An exposed β-strand poses an awkward chemical problem. Its backbone offers hydrogen bonds, but water already satisfies them, so a binder has to replace those bonds while also covering the greasy side chains nearby and accommodating the charges around the rim. Such was the site on our target, the ferric uptake regulation protein from Acinetobacter. Every structure here was a computed model, and every effect on binding was judged from those models rather than measured.

The target sequence was: MESNNLEEVVLNILKKAKMRATLPRIHVVQTLIEADKEITAYEIERKVAQKNSKNVYISTIYSSLRALEMAGVIQRFKIGDQQAYYSIKKQNGSIRLYCEECEKTYLLDNDNIEKDILDISKTRNISIKSFSVFIQIKCEECMEKKQN

The starting design, a 69-residue minibinder, was: QSDSRASIDITVPRESDADDVISGFLELLAEASGDEDPPVESIEVEEDGGDTRVRITMPLELFLAFLRR

A model of the two together, with the target as the first chain:
């Protein structure tokens, strides 16, 4: 699908989440899809300003991120004392591996984790709306110390 | 040995008891590790509009034991 179709994808995502398609929300979702990795709010602001509108305030980006996360469109995660990272929320049960050194991400599917979470829901009579797994790793390329 | 960590985020409706979610997952971890008190690093609970989010962070080795069951 081409870049024009990306806007249609973003609008459909927002519609399915029952969110108004405000310009900041569109720009944030579009940016996260194009990045195809976890990025910070600062990087999102930079990419939005670089690409489309220079009148988008950082406070509007943060409020959009909050609304998008609450609606389940994006996912926020944090590693230790580092600032938060954001990405498009894929599907339930996805395991996301993140290398703190090179900032690459990897997706793994694991049916057993989904079954375990569903078992908790059943045995404890809890309605689980979603879950996600984030694993901080040091990938093989980064495990070798070179000059450090 | 490893600084690697795993975090699981679970979202439930606001009326659900976060303690039940936490206890259920901790029981699974205890079963997987053979440790009645699995060494999780943190448990965070956040209210999120109409939802509650529970984030449990643990050493990667503990999470891998859970996956291997």
């Amino acid at each position: 699908m081409e870049s024009n179709n990306l806007e249609e994808v973003v609008l459909n995502i927002l519609k399915k989440a029952k969110m108004r398609a405000t310009l900041p929300r569109i720009h944030v979702v579009q940016t996260l899809i194009e990045a195809d990795k976890e990025i910070t709010a600062y990087e999102i602001e930079r990419k939005v300003a670089q690409k489309n509108s220079k009148n988008v305030y950082i406070s509007t980006i943060y409020s959009s991120l909050r609304a998008l996360e609450m609606a389940g469109v994006i996912q926020r995660f944090k590693i230790g004392d580092q600032q938060a990272y954001y990405s498009i929320k894929k599907q339930n049960g996805s395991i996301r591996l993140y290398c703190e050194e090179c900032e690459k991400t990897y997706l793994l599917d694991n049916d057993n984790i989904e079954k375990d979470i569903l078992d908790i829901s059943k045995t404890r009579n809890i309605s689980i709306k979603s879950f996600s797994v984030f694993i901080q790793i040091k990938c093989e390329e980064c495990m070798e110390k070179k000059q450090n | 040995q490893s600084d690697s960590r795993a975090s699981i985020d679970i979202t439930v409706p606001r009326e659900s008891d976060a303690d039940d979610v936490i206890s259920g997952f901790l029981e699974l971890l205890a079963e997987a590790s053979g440790d009645e008190d699995p060494p999780v690093e943190s448990i965070e609970v956040e209210e999120d509009g109409g939802d509650t989010r529970v984030r449990i962070t643990m050493p990667l080795e503990l999470f891998l034991a859970f996956l291997r069951r």

The binder's first strand paired with the target's strand from K129 to Q136. Its two helices covered a nonpolar surface including target I113, I120 and I135, while its other strands faced target E69, M70 and R76. Each variant was built on the best design so far, the incumbent, and compared with it.

We began with I10A+S16L+D20W+D48W. Binder I10 had rested on target I128, S16 had grazed I126 and S127, D20 had lain against I126, and D48 against M70. The predicted affinity of this variant, set against the starting design, came out about even, so it was not kept. W20 covered target R124 and I126, and W48 lay on R66, but A10 hardly reached I128 and L16 found no steady partner. The tryptophans may have offset the packing lost along the strand.

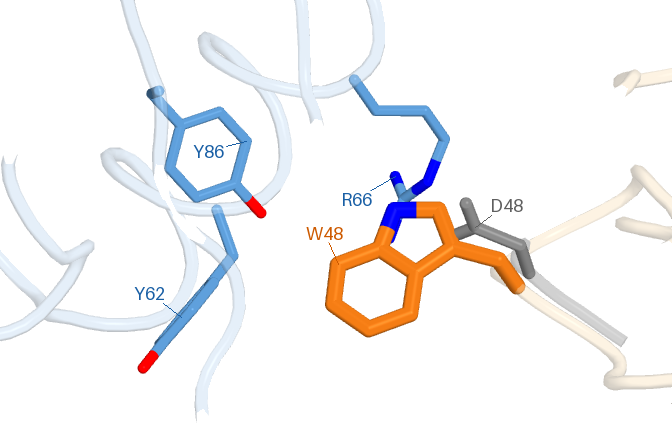
D48W near target Y62, R66 and Y86, with the old side chain in gray, the new one in orange and target residues in blue. Throughout, dashed lines are the polar contacts of just the one model drawn; only those that persist from model to model count as bonds in the text.

Next came D51A, on the third strand, where the aspartate had formed a salt bridge with target K129. What happened to predicted binding was that it went up, and this variant became the incumbent. A51 settled on target M70, and binder T11 gained hydrogen bonds to target E69 and S130. A methyl group beside methionine probably suited this spot better than an ion pair that had to compete with water.

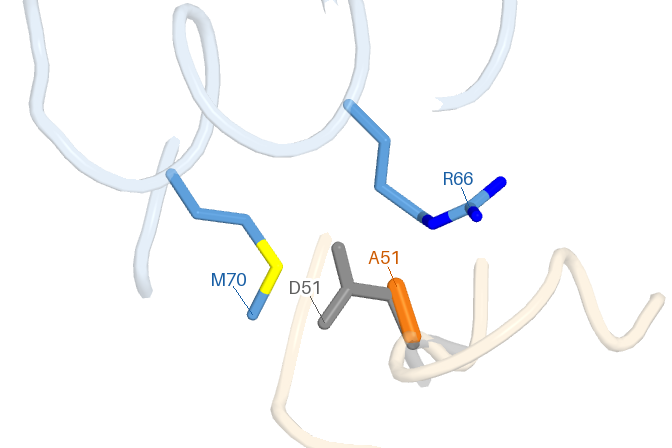
D51A with target R66 and M70.

In A6S+I10F+V12I+S23G, binder A6 had brushed target F134 and I135, I10 and V12 had shared I128, V12 had also touched I126, and S23 had skimmed R124. Here is what the set did in the model: it left affinity essentially unchanged, and the incumbent stayed. F10 spread across target I117, I128 and F131, S6 met I135, and G23 made a backbone hydrogen bond to R124, while I12 kept only I128. The added contacts brought no net benefit.

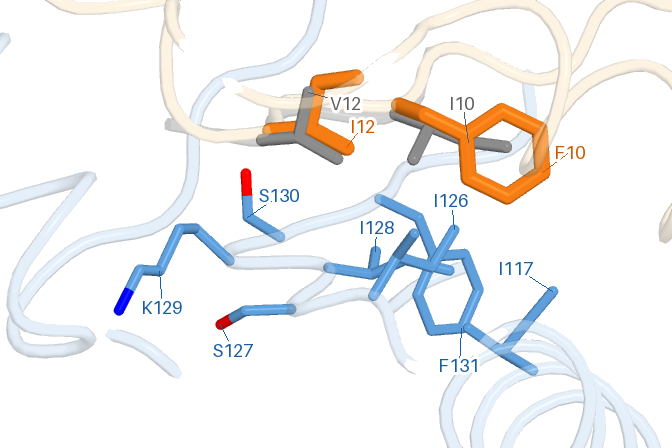
I10F+V12I with target I117, I128, F131 and neighbors.

Then came S7T+D9V+P13D+L67M. Binder S7 and D9 had paired with the backbone of target F134 and S132, D9 had also bonded to the K78 backbone, P13 had sat on S127 and K129, and L67 had only grazed I95, N110 and N112. For this variant, predicted affinity decreased relative to the incumbent. The strand pairing survived, D13 bonded to target S127, and M67 reached I95 and N110. However, V9 lost the bond to target K78, and binder T11 lost those to E69 and S130, which may have outweighed the gains.

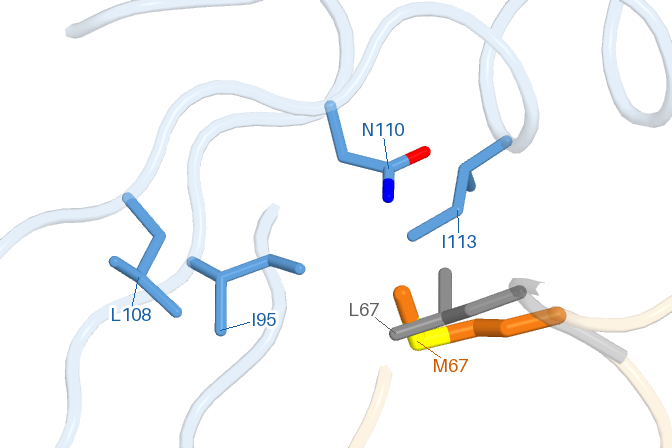
L67M with target I95, L108, N110 and I113.

E46S+A51D changed a glutamate paired with target K78 and the alanine on M70. Its computed affinity, set against the incumbent, came out far behind. S46 had no steady partner, D51 returned to target K129, and the bond from binder T11 to target E69 vanished. Undoing the earlier gain probably explained part of the drop, and the lost salt bridge at 46 may have added to it.

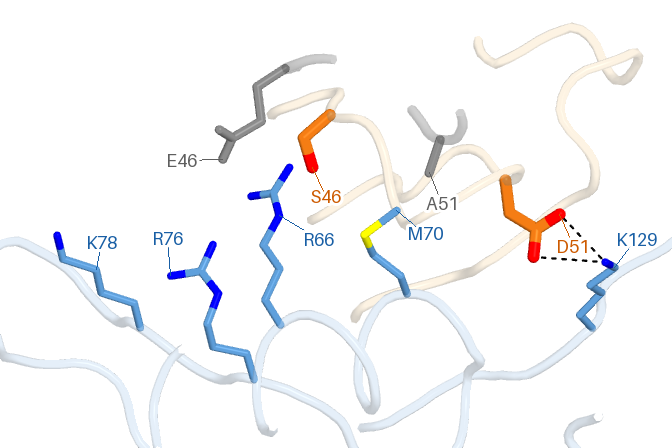
E46S+A51D with target R66, M70, R76, K78 and K129.

In I8Y+D9T+F25V+F66L, binder I8 had touched target V133, D9 had bonded to K78 and S132, F25 had lain on I120, and F66 on I113 and D116. Predicted binding went up, and all four substitutions were carried forward. Y8 spanned target I113, I117 and V133, and T9 kept the strand pairing, while V25 and L66 touched less than the phenylalanines had. A ring bridging the target's strand and helix was an attractive explanation, though no variant isolated it.

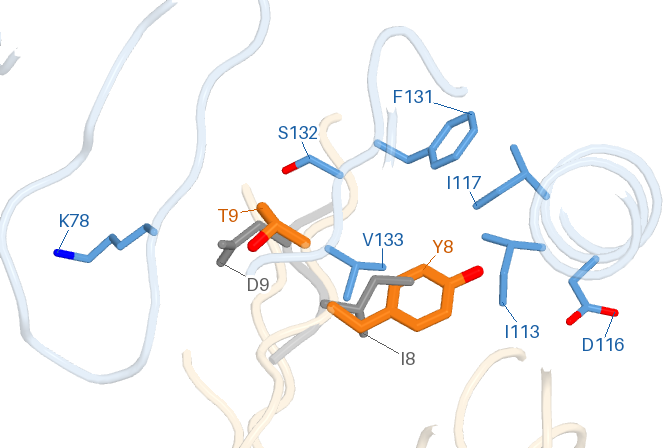
I8Y+D9T with target K78, I113, I117, S132, V133 and neighbors.

A51K replaced an alanine that now nestled against target R66 and M70. Here is what it did to the binder: it sharply lowered predicted affinity. K51 still lay on target M70 and bonded to its backbone, but binder T11 again lost target E69. A long cation beside target R66 probably fitted poorly where a methyl group had sufficed.

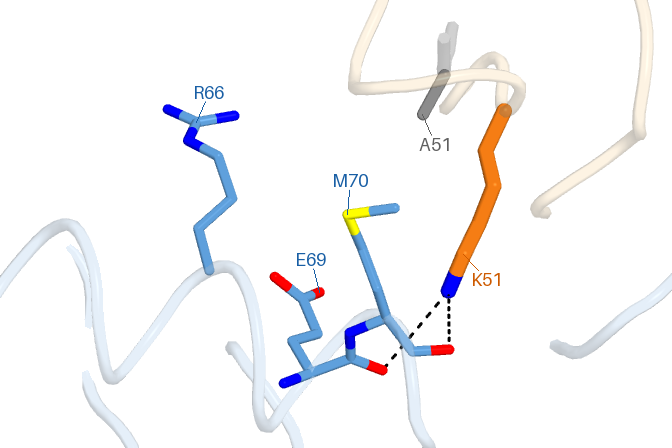
A51K with target R66, E69 and M70.

I10Y altered the isoleucine lying on target I117 and I128. With this variant, modelled affinity fell far below the incumbent's. Y10 added target F131, but binder Y8 lost I117. Phenylalanine had been tolerated here in an earlier combination, before Y8 arrived, so the trouble may have been a buried hydroxyl or two rings competing for one patch.

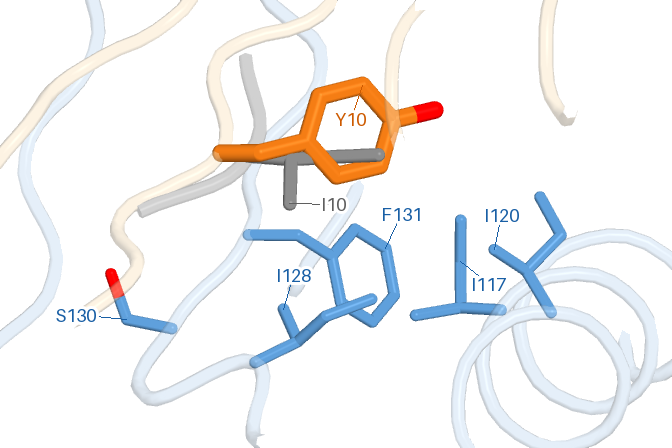
I10Y with target I117, I120, I128, S130 and F131.

Y8I+E27L+L28R+A51S involved binder Y8 on target I113, I117 and V133, E27 paired with R124, L28 on D116 and I120, and A51 on R66 and M70. Its predicted affinity came out far behind the incumbent's. I8 held only target V133, L27 could form no salt bridge, and S51 turned to K129. R28 gained a salt bridge with target D119, which apparently could not make up for the rest.

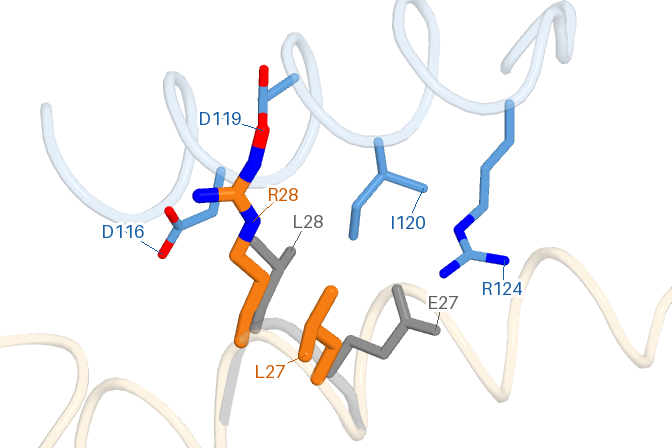
E27L+L28R with target D116, D119, I120 and R124.

In L28V+L67Y, binder L28 had covered target D116 and I120, while L67 had touched N110 and I113 and bonded through its backbone to N112. What happened to computed binding was that it rose, giving a new incumbent. V28 kept the same partners, and Y67 lay on target I95 and N110, with a backbone hydrogen bond to N110. The ring plausibly suited this partly polar edge, although the two substitutions shared the credit.

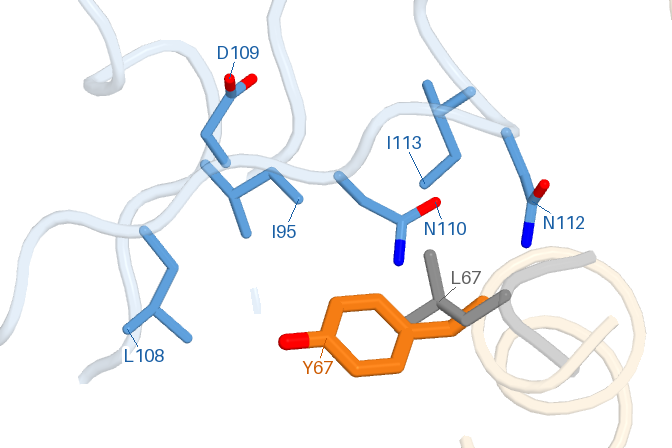
L67Y with target I95, N110, N112, I113 and neighbors.

In R5L+A6S+S23T+V28E, binder R5 had lain on target I79 and paired with the Q136 backbone, A6 had touched I135, S23 had skimmed R124, and V28 had covered D116 and I120. This set drastically lowered predicted affinity. No trustworthy pose emerged, so there were no new contacts to read. A glutamate between an aspartate and an isoleucine was a chemical suspect, but only that.

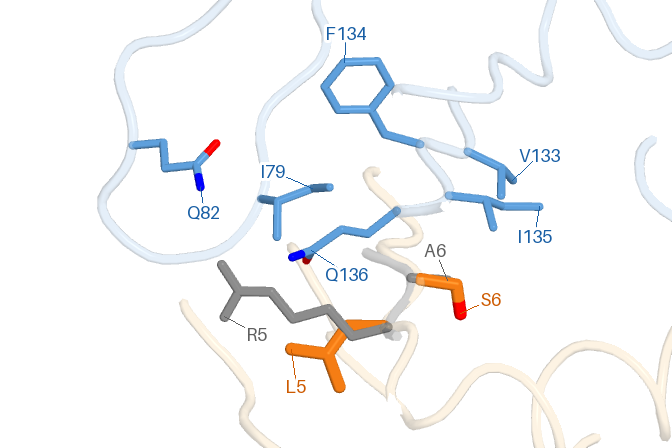
R5L+A6S with target I79, F134, I135, Q136 and neighbors.

L60S changed a second-helix leucine that only brushed target I135 and I137. For this variant, predicted affinity decreased steeply. S60 bonded to the backbone of target Q136, but binder S4, R5 and Y8 lost their packing on target I137, I79 and I113, respectively. The leucine may have mattered mainly by supporting the binder's own fold.

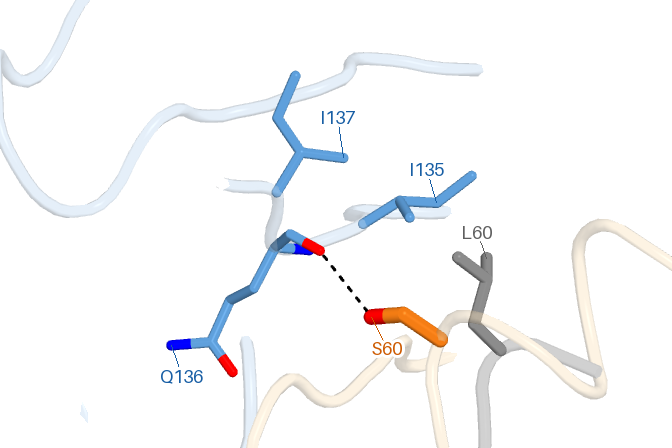
L60S with target I135, Q136 and I137.

G50E changed a loop glycine at the fringe of target R66 and M70. Its computed affinity, set against the incumbent, came out even, and it was not adopted. E50 stayed just as peripheral, probably facing solvent.

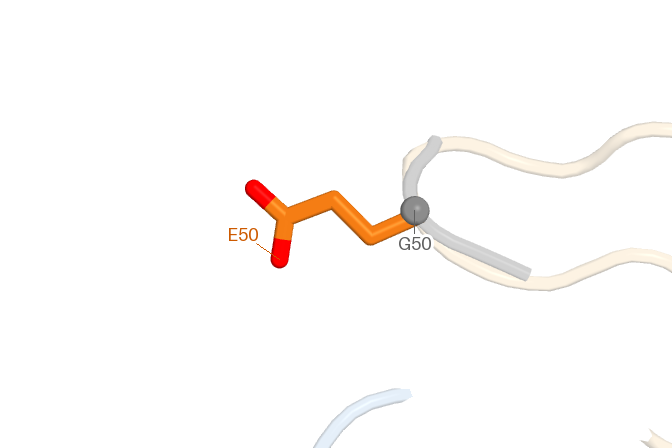
G50E, with no target residue close enough to be drawn.

In S4R+S16D+P38A+A51S, binder S4 had touched target I137, S16 had grazed I126, P38 had lacked a steady partner, and A51 had sat on R66 and M70. Predicted binding went down a long way. R4 merely brushed target Q136, while D16 and A38 held nothing. S51 again turned to target K129 as binder T11 lost E69, a recurring pattern that made position 51 a likely contributor.

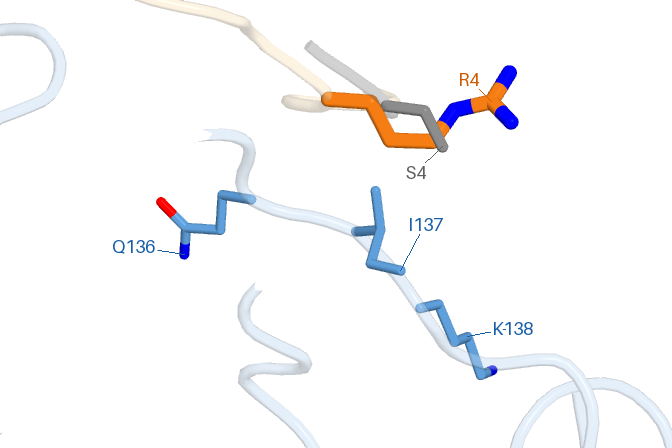
S4R with target Q136, I137 and K138.

D20A+Y67N replaced an aspartate now paired with target R124 and the tyrosine on I95 and N110. Here is what the pair did: it greatly lowered modelled affinity. A20 lost the salt bridge, and N67 hydrogen-bonded to target N110 but no longer covered I95. Either loss could have been responsible.

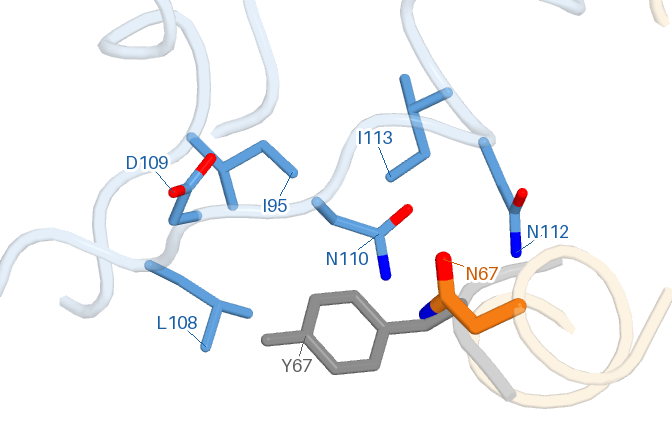
Y67N with target I95, N110, I113 and neighbors.

E46Q+Y67Q changed that same tyrosine and a glutamate now paired with target R76. For this variant, predicted affinity fell well below the incumbent's. Q46 had no lasting contact, and Q67 touched only target N110. Once more, a salt bridge and the ring's packing on target I95 disappeared together, so their costs could not be separated.

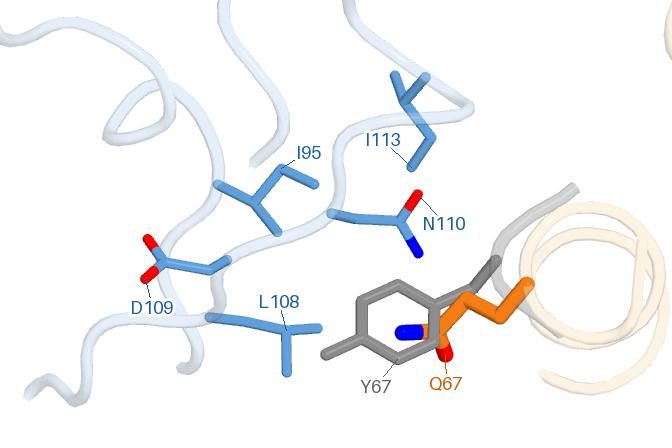
Y67Q with target I95, N110, I113 and neighbors.

R55W replaced an arginine that lay on target K78, close to the positive charges of both K78 and R76, and bonded to the G80 backbone. Its predicted affinity came out far behind the incumbent's. W55 lay against target R76 and K78, but both it and binder S7 lacked the former bonds to G80. Holding that target loop apparently mattered more than relieving charge repulsion.

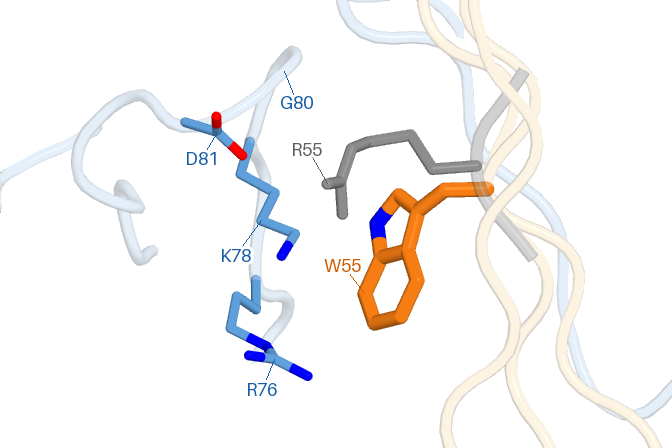
R55W with target R76, K78, G80 and D81.

E46Y+D48Y changed the two acids paired with target R76 and R66, respectively. What happened to computed binding was that it dropped heavily. Y46 scarcely reached target R76, and Y48 shifted to E69, forming a hydrogen bond there. Neutral rings seemed poor replacements for two carboxylates facing arginines.

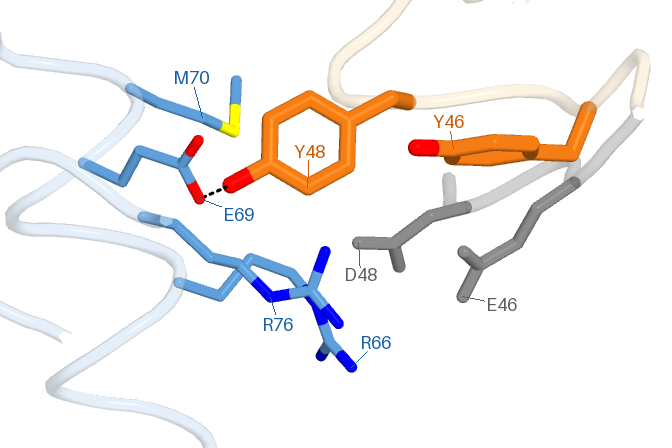
E46Y+D48Y with target R66, E69, M70 and R76.

In A6G+G50N, binder A6 had packed against target I135, and G50 had hovered near R66 and M70. The pair lowered predicted affinity by a wide margin. G6 made only glancing contacts, N50 formed a backbone bond to target K129, and binder T11 lost E69. Glycine may have loosened the strand, or asparagine may have redirected the loop in a way that glutamate had not.

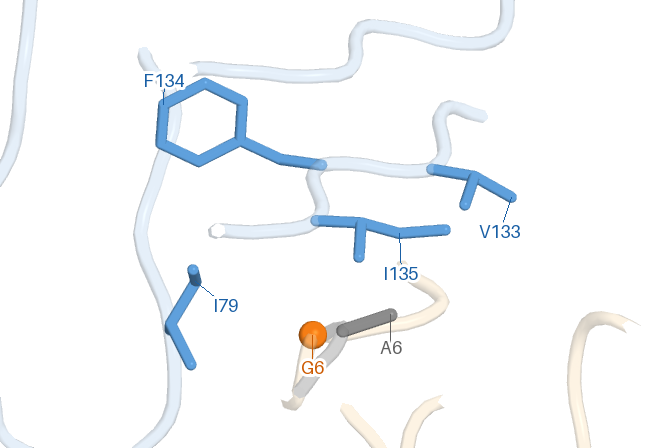
A6G with target I79, V133, F134 and I135.

The best design overall therefore carried I8Y+D9T+F25V+L28V+D51A+F66L+L67Y. It had a confidently modelled interface and was predicted to bind far better than the starting design.

Its sequence was: QSDSRASYTITVPRESDADDVISGVLEVLAEASGDEDPPVESIEVEEDGGATRVRITMPLELFLALYRR

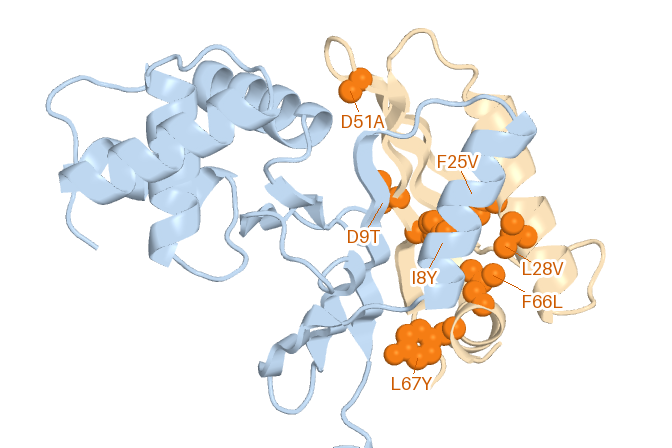
The whole final complex, with the target in pale blue, the binder in pale orange and the side chains that differ from the start as orange spheres.

What the predictions favored was a binder strand, positions 5 to 11, paired with target K129 through Q136 and backed by nonpolar side chains. Those were alanine at 6 against target I135, tyrosine at 8 across I113, I117 and V133, and isoleucine at 10 on I117 and I128. From the binder's helices, V28 covered target I120, F63 covered I113, V133 and I135, and Y67 covered I95, with leucine retained at 60. The preferences at 6, 8, 28 and 67 came from combined substitutions, and F63 was never varied.

Around the rim, the models favored alanine at binder position 51 against target M70, with T11 bonded to target E69, and arginine at 55 reaching the target's G80 backbone. Less certainly, they favored acids at 20 and 27 for target R124, at 46 for R76 and at 48 for R66. The things to avoid were charged or polar side chains at 51, tyrosine at 10 alongside Y8, serine at 60 and tryptophan at 55, along with, more tentatively, amides at 67 and neutralizing the rim acids. A new hydrogen bond or salt bridge was no guarantee of better predicted binding when it came at the expense of existing packing.